The target is an ABM domain-containing protein from Actinomycetes.

Target sequence: MIARIWSAIATEKGAEAYRSHFEGSVVPSLRSVPGHRGAYLMERDSEGSVEIEVVTLWESMAAIRAFAGSDVDTAVVEPAARAALTGFDDTVTHFTVAVDTVQ

Starting nanobody sequence: EVQLLESGGGLVQPGGSLRLSCAASGFFISFFLTSWVRQAPGKGPEWVSGIRGSNGNIYYADSVKGRFTISRDNSKNTLYLQMNSLRAEDTAVYYCAKTLRNGSDFETIYRGQGTLVTVSS

A model of the two together, with the target as the first chain:
């Protein structure tokens, strides 16, 4: 299993908008993608800003390539996400999940 | 706790060289984009150079290309900036930073307290 990790930053209002976009659009869209296994939207407050980390979980790099295209390290960022965020990373990081204790 | 501790600043003549160091803790520079950002007196922050930890891609501002070299030692969790052919306009406080990059845009998530570089005759 592969973890695909993406970083962004927002205002408190932007983070609320991003959460709504994630729940309303991103989650349903990802459920239909073959090999997608789950996601976490994680937040950390930093007075006046919200640091965002998104982890998506995948069966394989092949599943990610089918989703993200041949440049697998490029982030897939929808217009609504761009509008909600102060900034984001255009590049993602991939990890092999060596141990998974979440059922 | 994230900490970034810059060192190596000082007074140098035009044409001279300095090497800056940044000891990072609370995160691995091998996972993230880490950068040097500078702020001259009375001016806003200017991004200088960055290295993307996960793939090693290196970026420079046009104003420093060919004169500055960014590097890292992942085993020491340390970022470096070799500054050659220094000019008066390079005078600034230099910050080590964990940053995000979207095309030409940058956002600073964390930075240190900075190290002063003064280039003067």
């Amino acid at each position: 299993m592969i973890a695909r990790i993406w970083s962004a930053i927002a205002t408190e209002k932007g983070a609320e908008a991003y959460r709504s976009h994630f729940e309303g659009s991103v989650v349903p869209s990802l459920r239909s993608v073959p090999g997608h296994r789950g996601a976490y939207l994680m937040e950390r407050d930093s007075e006046g800003s919200v640091e965002i980390e998104v982890v998506t979980l995948w069966e394989s790099m092949a599943a990610i390539r089918a989703f993200a295209g041949s440049d697998v390290d490029t982030a897939v960022v929808e217009p609504a996400a761009r509008a909600a965020l102060t900034g984001f990373d255009d590049t993602v990081t991939h990890f092999t999940v060596a141990v998974d204790t979440v059922q | 706790e994230v900490q970034l501790l810059e060192s190596g600043g000082g007074l140098v003549q035009p044409g001279g060289s300095l090497r800056l160091s940044c000891a990072a803790s609370g995160f691995f520079i091998s996972f993230f984009l880490t950068s040097w950002v500078r702020q001259a007196p009375g001016k806003g922050p200017e991004w200088v150079s960055g290295i993307r930890g996960s793939n090693g891609n290196i970026y420079y501002a046009d104003s420093v290309k060919g004169r500055f070299t960014i590097s890292r030692d992942n085993s020491k969790n340390t970022l470096y900036l070799q500054m050659n052919s220094l000019r008066a306009e390079d005078t600034a406080v230099y910050y080590c930073a964990k940053t995000l990059r979207n095309g030409s845009d940058f956002e600073t998530i964390y930075r240190g307290q900075g190290t002063l570089v003064t280039v003067s005759s």

Every structure and binding outcome described here comes from computation rather than experiment.

The first candidate carries the binder replacements Leu100→Phe and Glu107→Leu, both in CDR3. Its predicted grip on the target loosens sharply, so the starting design remains the baseline. Leu100 normally nestles among target Ser7, Ala8, Ile9, Phe88 and Asp89, while Glu107 rests against target Ile9. The candidate cannot be placed reliably on the target. A phenyl ring may be too bulky for the leucine's site, although either replacement could be responsible.

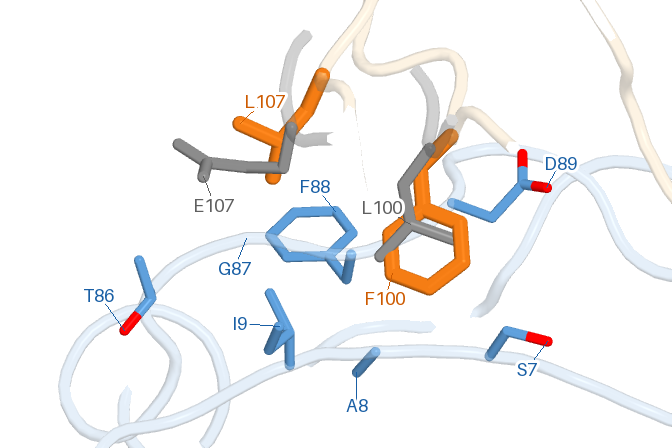
Leu100→Phe and Glu107→Leu near target Ser7, Ile9 and Phe88, with old side chains in gray, new ones in orange and target residues in blue. Here and below, any dashes link polar atoms that lie close in one sampled model; only those that persist from model to model count as bonds in the text.

The candidate combining Phe31→Leu in CDR1 with Arg52→Ser in CDR2 is expected to bind far more weakly than the baseline and is set aside. Binder Phe31 lies against target Phe95, and Arg52 forms salt bridges with target Asp89 and Asp90 while touching Thr91. No dependable binding mode emerges for the candidate. Serine has neither the charge nor the reach of arginine, which plausibly leaves this acidic target loop without a partner.

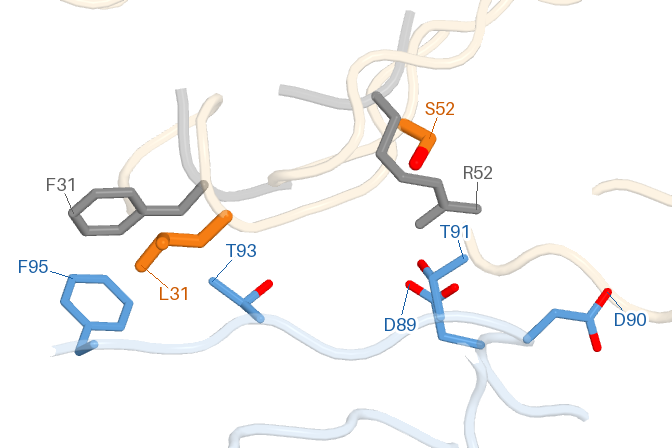
Phe31→Leu and Arg52→Ser beside target Asp89, Asp90, Thr91 and Phe95.

When Arg101→Lys and Asn102→Val are introduced into CDR3, modelled binding is greatly weakened. In the baseline, which is retained, Arg101 shares a backbone-to-backbone hydrogen bond with target Asp90, and Asn102 leans on target Phe88. The new contacts are uncertain. Since lysine keeps the charge and could make the same backbone bond, suspicion falls more on valine, whose branching near the backbone may distort the loop.

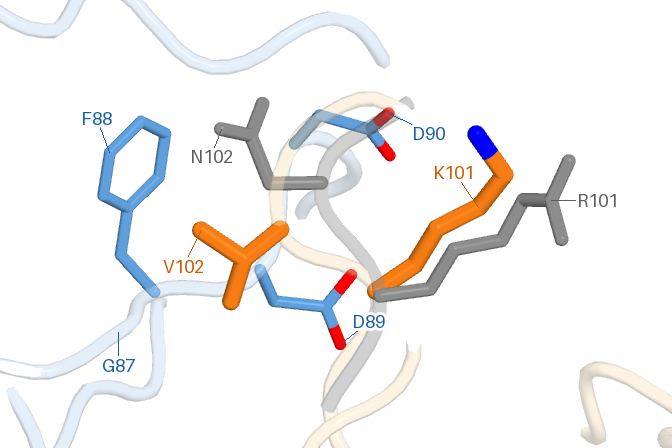
Arg101→Lys and Asn102→Val, overlaid on the baseline pose, near target Phe88 and Asp90.

With Phe31→Ile and Arg52→Lys installed, the nanobody is predicted to be a far inferior binder, and the baseline stands. Both replacements preserve the general chemistry, a hydrophobic group for target Phe95 and a positive charge for target Asp89 and Asp90, yet no convincing complex results. The acidic loop may need arginine's longer reach and broad guanidinium group, though this pair alone cannot separate the two positions.

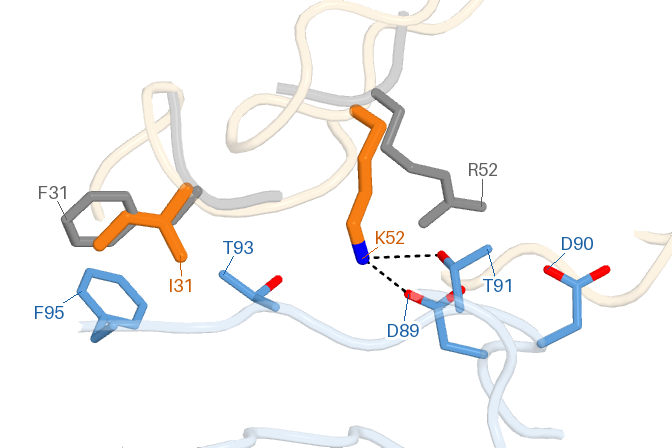
Arg52→Lys and Phe31→Ile with target Asp89, Asp90 and Phe95.

The next candidate pairs Phe31→Ile with Tyr110→Trp at the end of CDR3. Its computed grip tightens, and it becomes the baseline. Ile31 meets target Phe95 as phenylalanine did. Tyr110 hydrogen-bonded to target Arg44 and Glu51, whereas Trp110 keeps a bond to Glu51 and spreads its larger ring over target Asp45 and Ser46. Elsewhere, the binder's Gly26 backbone bonds to target Arg44, Phe32 meets target Glu53, and Ser54 bonds to target Thr93, although Arg52 loses its salt bridge to target Asp90. The broader packing may explain the gain. Isoleucine's acceptance here also points to Lys52 as the likelier liability in the preceding candidate.

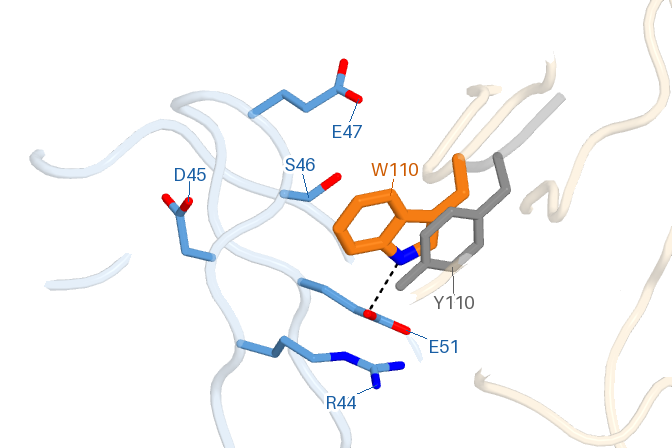
Tyr110→Trp beside target Arg44, Asp45, Ser46 and Glu51.

A candidate with Thr108→Phe and Trp110→Met in CDR3 is expected to show weaker binding than the new baseline and is not kept. Binder position 108 only grazes target Ile9 with either side chain. Met110 holds no lasting contact, giving up the tryptophan's packing and its bond to target Glu51. The recently gained contacts of binder Gly26, Phe32 and Ser54 also disappear, although Arg52 again pairs with target Asp90. A flexible methionine probably cannot replace a flat ring that also donates a hydrogen bond.

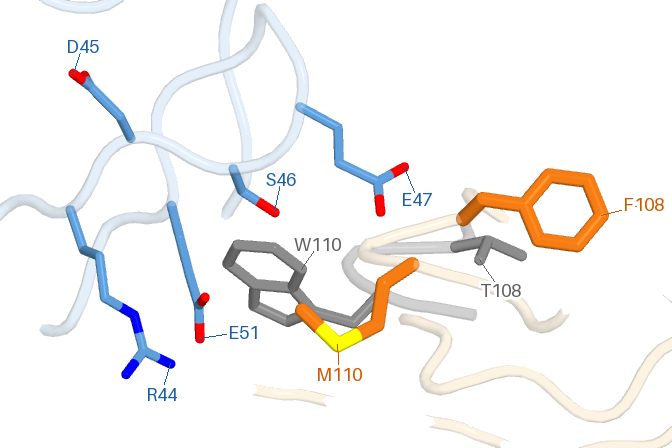
Trp110→Met and Thr108→Phe, with target Asp45, Ser46 and Glu51.

Introducing Asn102→Val and Ile109→Ser into CDR3 severely weakens predicted binding, leaving the baseline unchanged. There, Asn102 contacts target Phe88 and Asp90, while Ile109 sits against target Ile9 and Glu51 and makes a backbone hydrogen bond to target Ser46. The candidate has no well-defined placement. Serine would remove much of the nonpolar surface at position 109, but Val102, shared with an earlier unfavorable candidate, may also contribute.

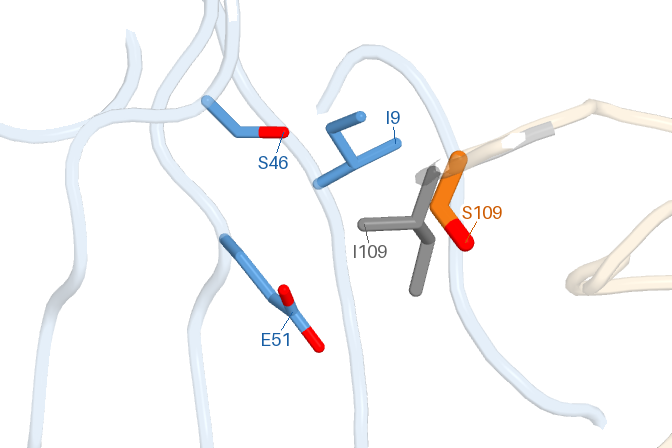
Ile109→Ser among target Ile9, Ser46 and Glu51.

With Lys98→Arg and Glu107→Arg in CDR3, the nanobody is modelled as a superior binder, and both replacements enter the baseline. Arg98 retains the lysine's salt bridges to target Glu51 and Glu53 and adds a hydrogen bond to target Ser7, while still lying near the like charge of target Arg44. Position 107 stays peripheral, brushing target Thr86 and Gly87. The contacts of binder Gly26, Phe32 and Ser54 fade. The added bond or a better charge match to this acidic surface could account for the gain.

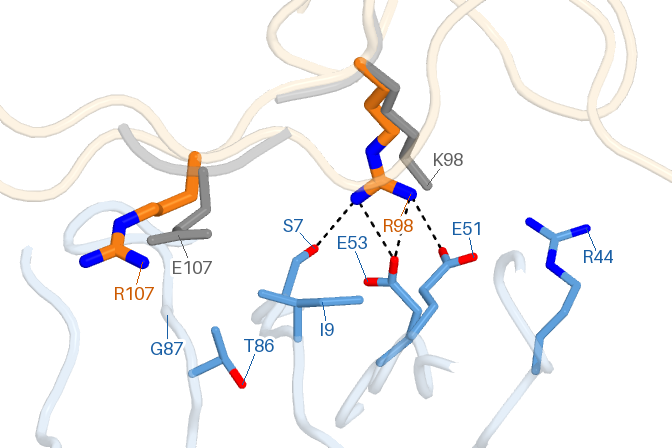
Lys98→Arg and Glu107→Arg with target Ser7, Glu51, Glu53 and Thr86.

After Arg98→Asn and Leu100→Val, predicted affinity stands far below that of the baseline, so neither is adopted. No trustworthy arrangement of the complex is obtained. Short, neutral asparagine cannot reproduce the salt bridges to target Glu51 and Glu53, and valine would reach less far toward target Ile9 and Phe88. The candidate probably undermines an electrostatic anchor and a hydrophobic one together.

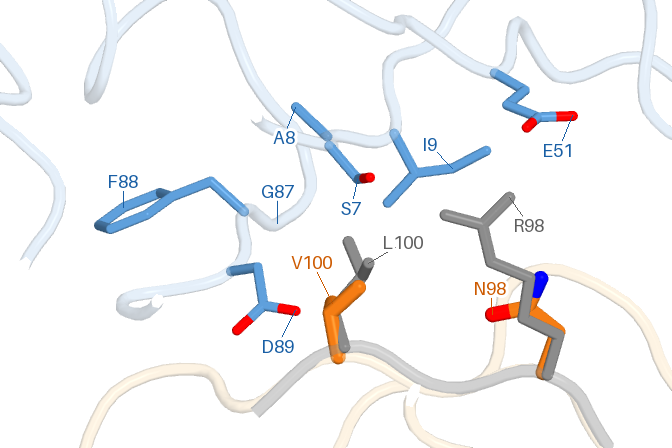
Leu100→Val and Arg98→Asn, superimposed on the baseline pose, near target Ser7, Ile9, Glu51 and Phe88.

For the candidate bearing Gly26→Ser in CDR1 and Ser54→Thr in CDR2, the modelled grip loosens, and the baseline is kept. Gly26 lightly touches target Arg44, but Ser26 has no persistent partner. Thr54 sits more fully on target Thr93 than serine did, and binder Arg101 gains a salt bridge to target Asp90. However, Ile109 loses its backbone bond to target Ser46, and Trp110 trades packing against target Arg44 for Glu51. These distant changes suggest a less favorable seating of the whole binder.

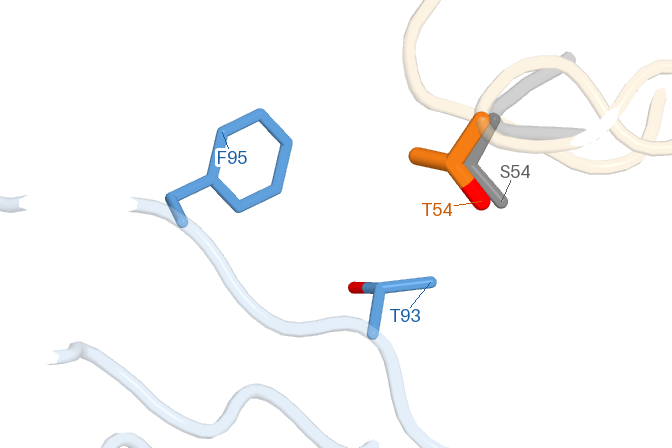
Ser54→Thr next to target Thr93 and Phe95.

The Leu100→Arg and Asn102→Leu candidate is expected to bind much more weakly than the baseline and is dropped. Its position on the target is unresolved. Arginine would push a long, charged side chain into the partly nonpolar site around target Ala8, Ile9 and Phe88, while leucine would remove the binder's polar amide beside target Phe88 and Asp90. Either change could unseat CDR3.

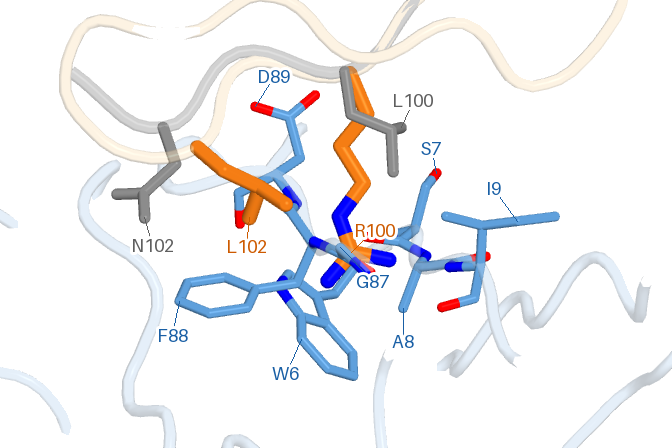
Leu100→Arg and Asn102→Leu, laid over the baseline pose, with target Ala8, Ile9 and Phe88.

When Arg98→Thr and Arg101→Lys are introduced, computed binding is greatly weakened, and the baseline holds. Lys101 preserves the backbone hydrogen bond to target Asp90. Thr98, by contrast, makes no sustained contact, forfeiting the salt bridges to target Glu51 and Glu53 and the bond to target Ser7. Binder Ser54 settles onto target Thr93, but this apparently does little to offset the loss of a long, positive side chain at position 98.

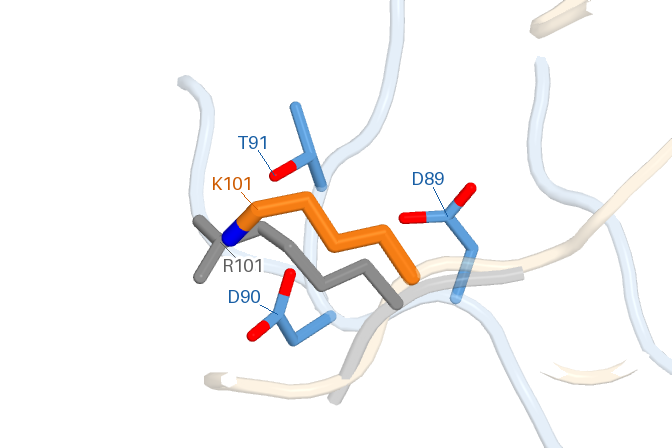
Arg101→Lys alongside target Asp89, Asp90 and Thr91.

With Ser54→Val and Asn102→Phe in place, the nanobody is predicted to be a much poorer binder and is not carried forward. Baseline Ser54 only skims target Thr93, whereas Asn102 fits against target Phe88 and Asp90. The candidate yields no reliable complex to inspect. A phenyl ring may crowd that site, and the results with valine and leucine likewise suggest that position 102 prefers a small polar residue, although each came with another replacement.

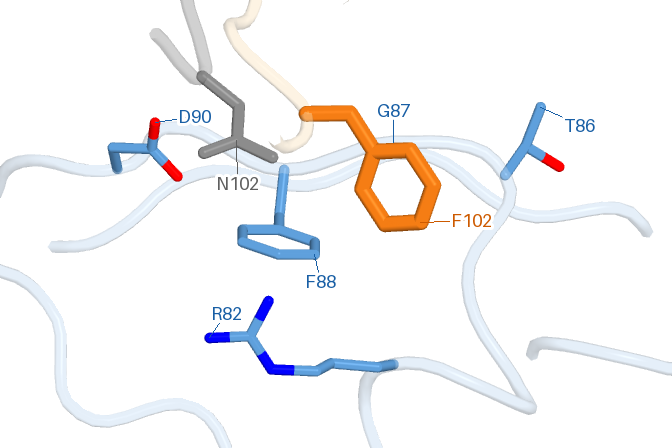
Asn102→Phe near target Gly87, Phe88 and Asp90.

Following Ile31→Thr and Arg98→His, computed affinity falls below that of the baseline, which remains in place. Thr31 keeps the contact with target Phe95 and also meets target Thr93. His98 comes only marginally within reach of target Glu51 and Glu53 and lacks arginine's bond to target Ser7. Histidine is shorter and mostly uncharged at neutral pH, so the missing salt bridges are the likeliest cause.

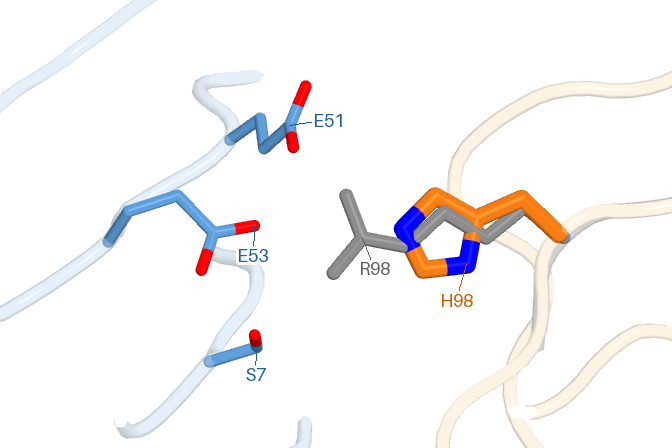
Arg98→His with target Ser7, Glu51 and Glu53.

Combining Ile31→Thr with Ser54→Tyr loosens the predicted grip considerably, and the pair is discarded. Tyr54 lies against target Thr93, which serine scarcely reached, but Thr31 now loses hold of target Phe95. Binder Arg52 and Arg101 gain salt bridges to target Asp90, while Trp110 comes away from target Arg44 and Asp45. The bulky tyrosine may tilt the binder toward the acidic loop at the expense of packing elsewhere.

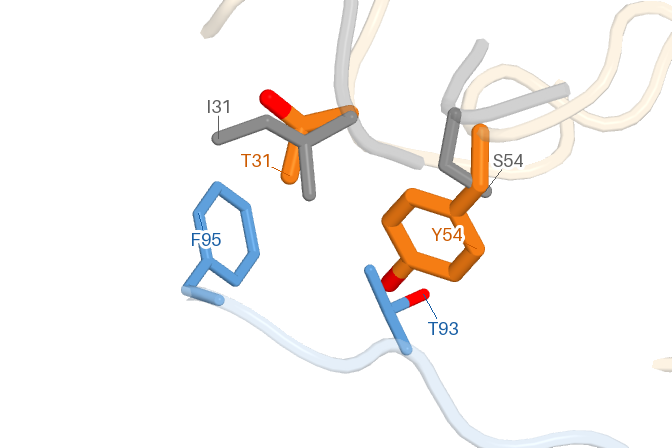
Ser54→Tyr and Ile31→Thr beside target Thr93 and Phe95.

The candidate with Arg98→Lys and Arg101→Lys is expected to show stronger binding than the baseline and takes its place. Lys98 gives up the bond to target Ser7 but keeps the salt bridges to target Glu51 and Glu53, and Lys101 maintains the backbone bond to target Asp90. Binder Gly26, Phe32 and Ser54 re-engage target Arg44, Glu53 and Thr93, respectively, perhaps because lysine allows closer seating. The earlier Thr98 and Lys101 candidate differs only at position 98, so lysine is clearly favored over threonine there. How the gain over the baseline divides between the two replacements is unknown.

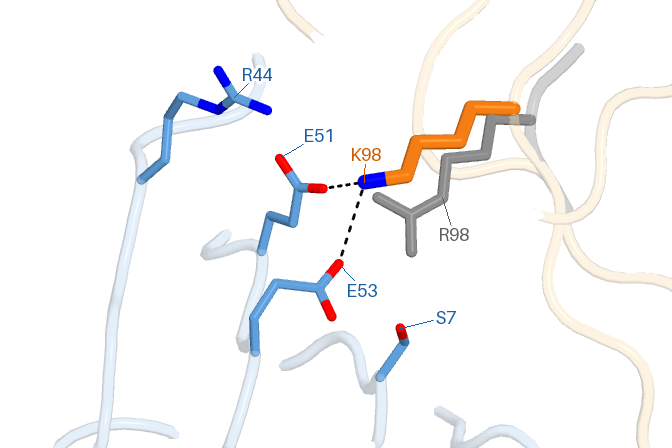
Arg98→Lys among target Ser7, Arg44, Glu51 and Glu53.

This candidate ranks best overall. It differs from the starting design by Phe31→Ile, Arg101→Lys, Glu107→Arg and Tyr110→Trp and is predicted to bind far better, with moderate confidence in the modelled interface.

Final nanobody sequence: EVQLLESGGGLVQPGGSLRLSCAASGFFISIFLTSWVRQAPGKGPEWVSGIRGSNGNIYYADSVKGRFTISRDNSKNTLYLQMNSLRAEDTAVYYCAKTLKNGSDFRTIWRGQGTLVTVSS

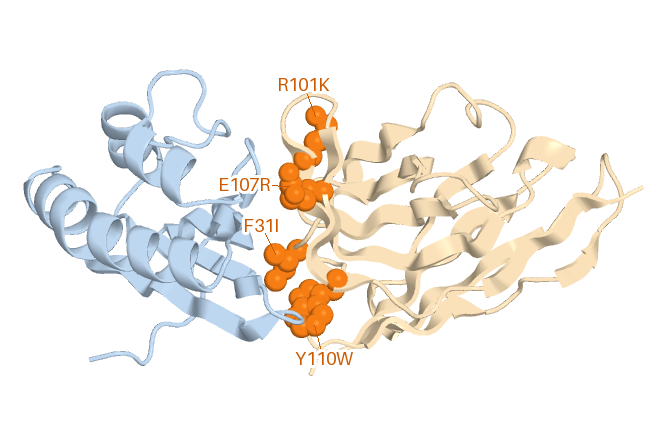
The whole final complex, with the target in pale blue, the binder in pale orange and side chains that differ from the start as orange spheres.

For this target, the predictions favor an interface carried mainly by CDR3. Binder position 98 calls for a long, positive side chain, lysine or arginine, to pair with target Glu51 and Glu53. Leucine at 100 suits the site around target Ile9 and Phe88, and tryptophan at 110 covers target Arg44 to Ser46 while bonding to Glu51. Binder Asn102 and Ile109 appear worth preserving, as do the backbone bonds from positions 101 and 103 to target Asp90, and arginine is accommodated at the peripheral position 107. Outside CDR3, the favored designs keep Arg52 against target Asp89, a hydrophobic residue at 31 against target Phe95, and small residues at 26 and 54.

The predictions disfavor short or neutral residues at binder position 98, a change of size or charge at 100, hydrophobic residues at 102, and loss of the arginine at 52 or the ring at 110. Because replacements come in pairs, most of these preferences are inferences from the series as a whole.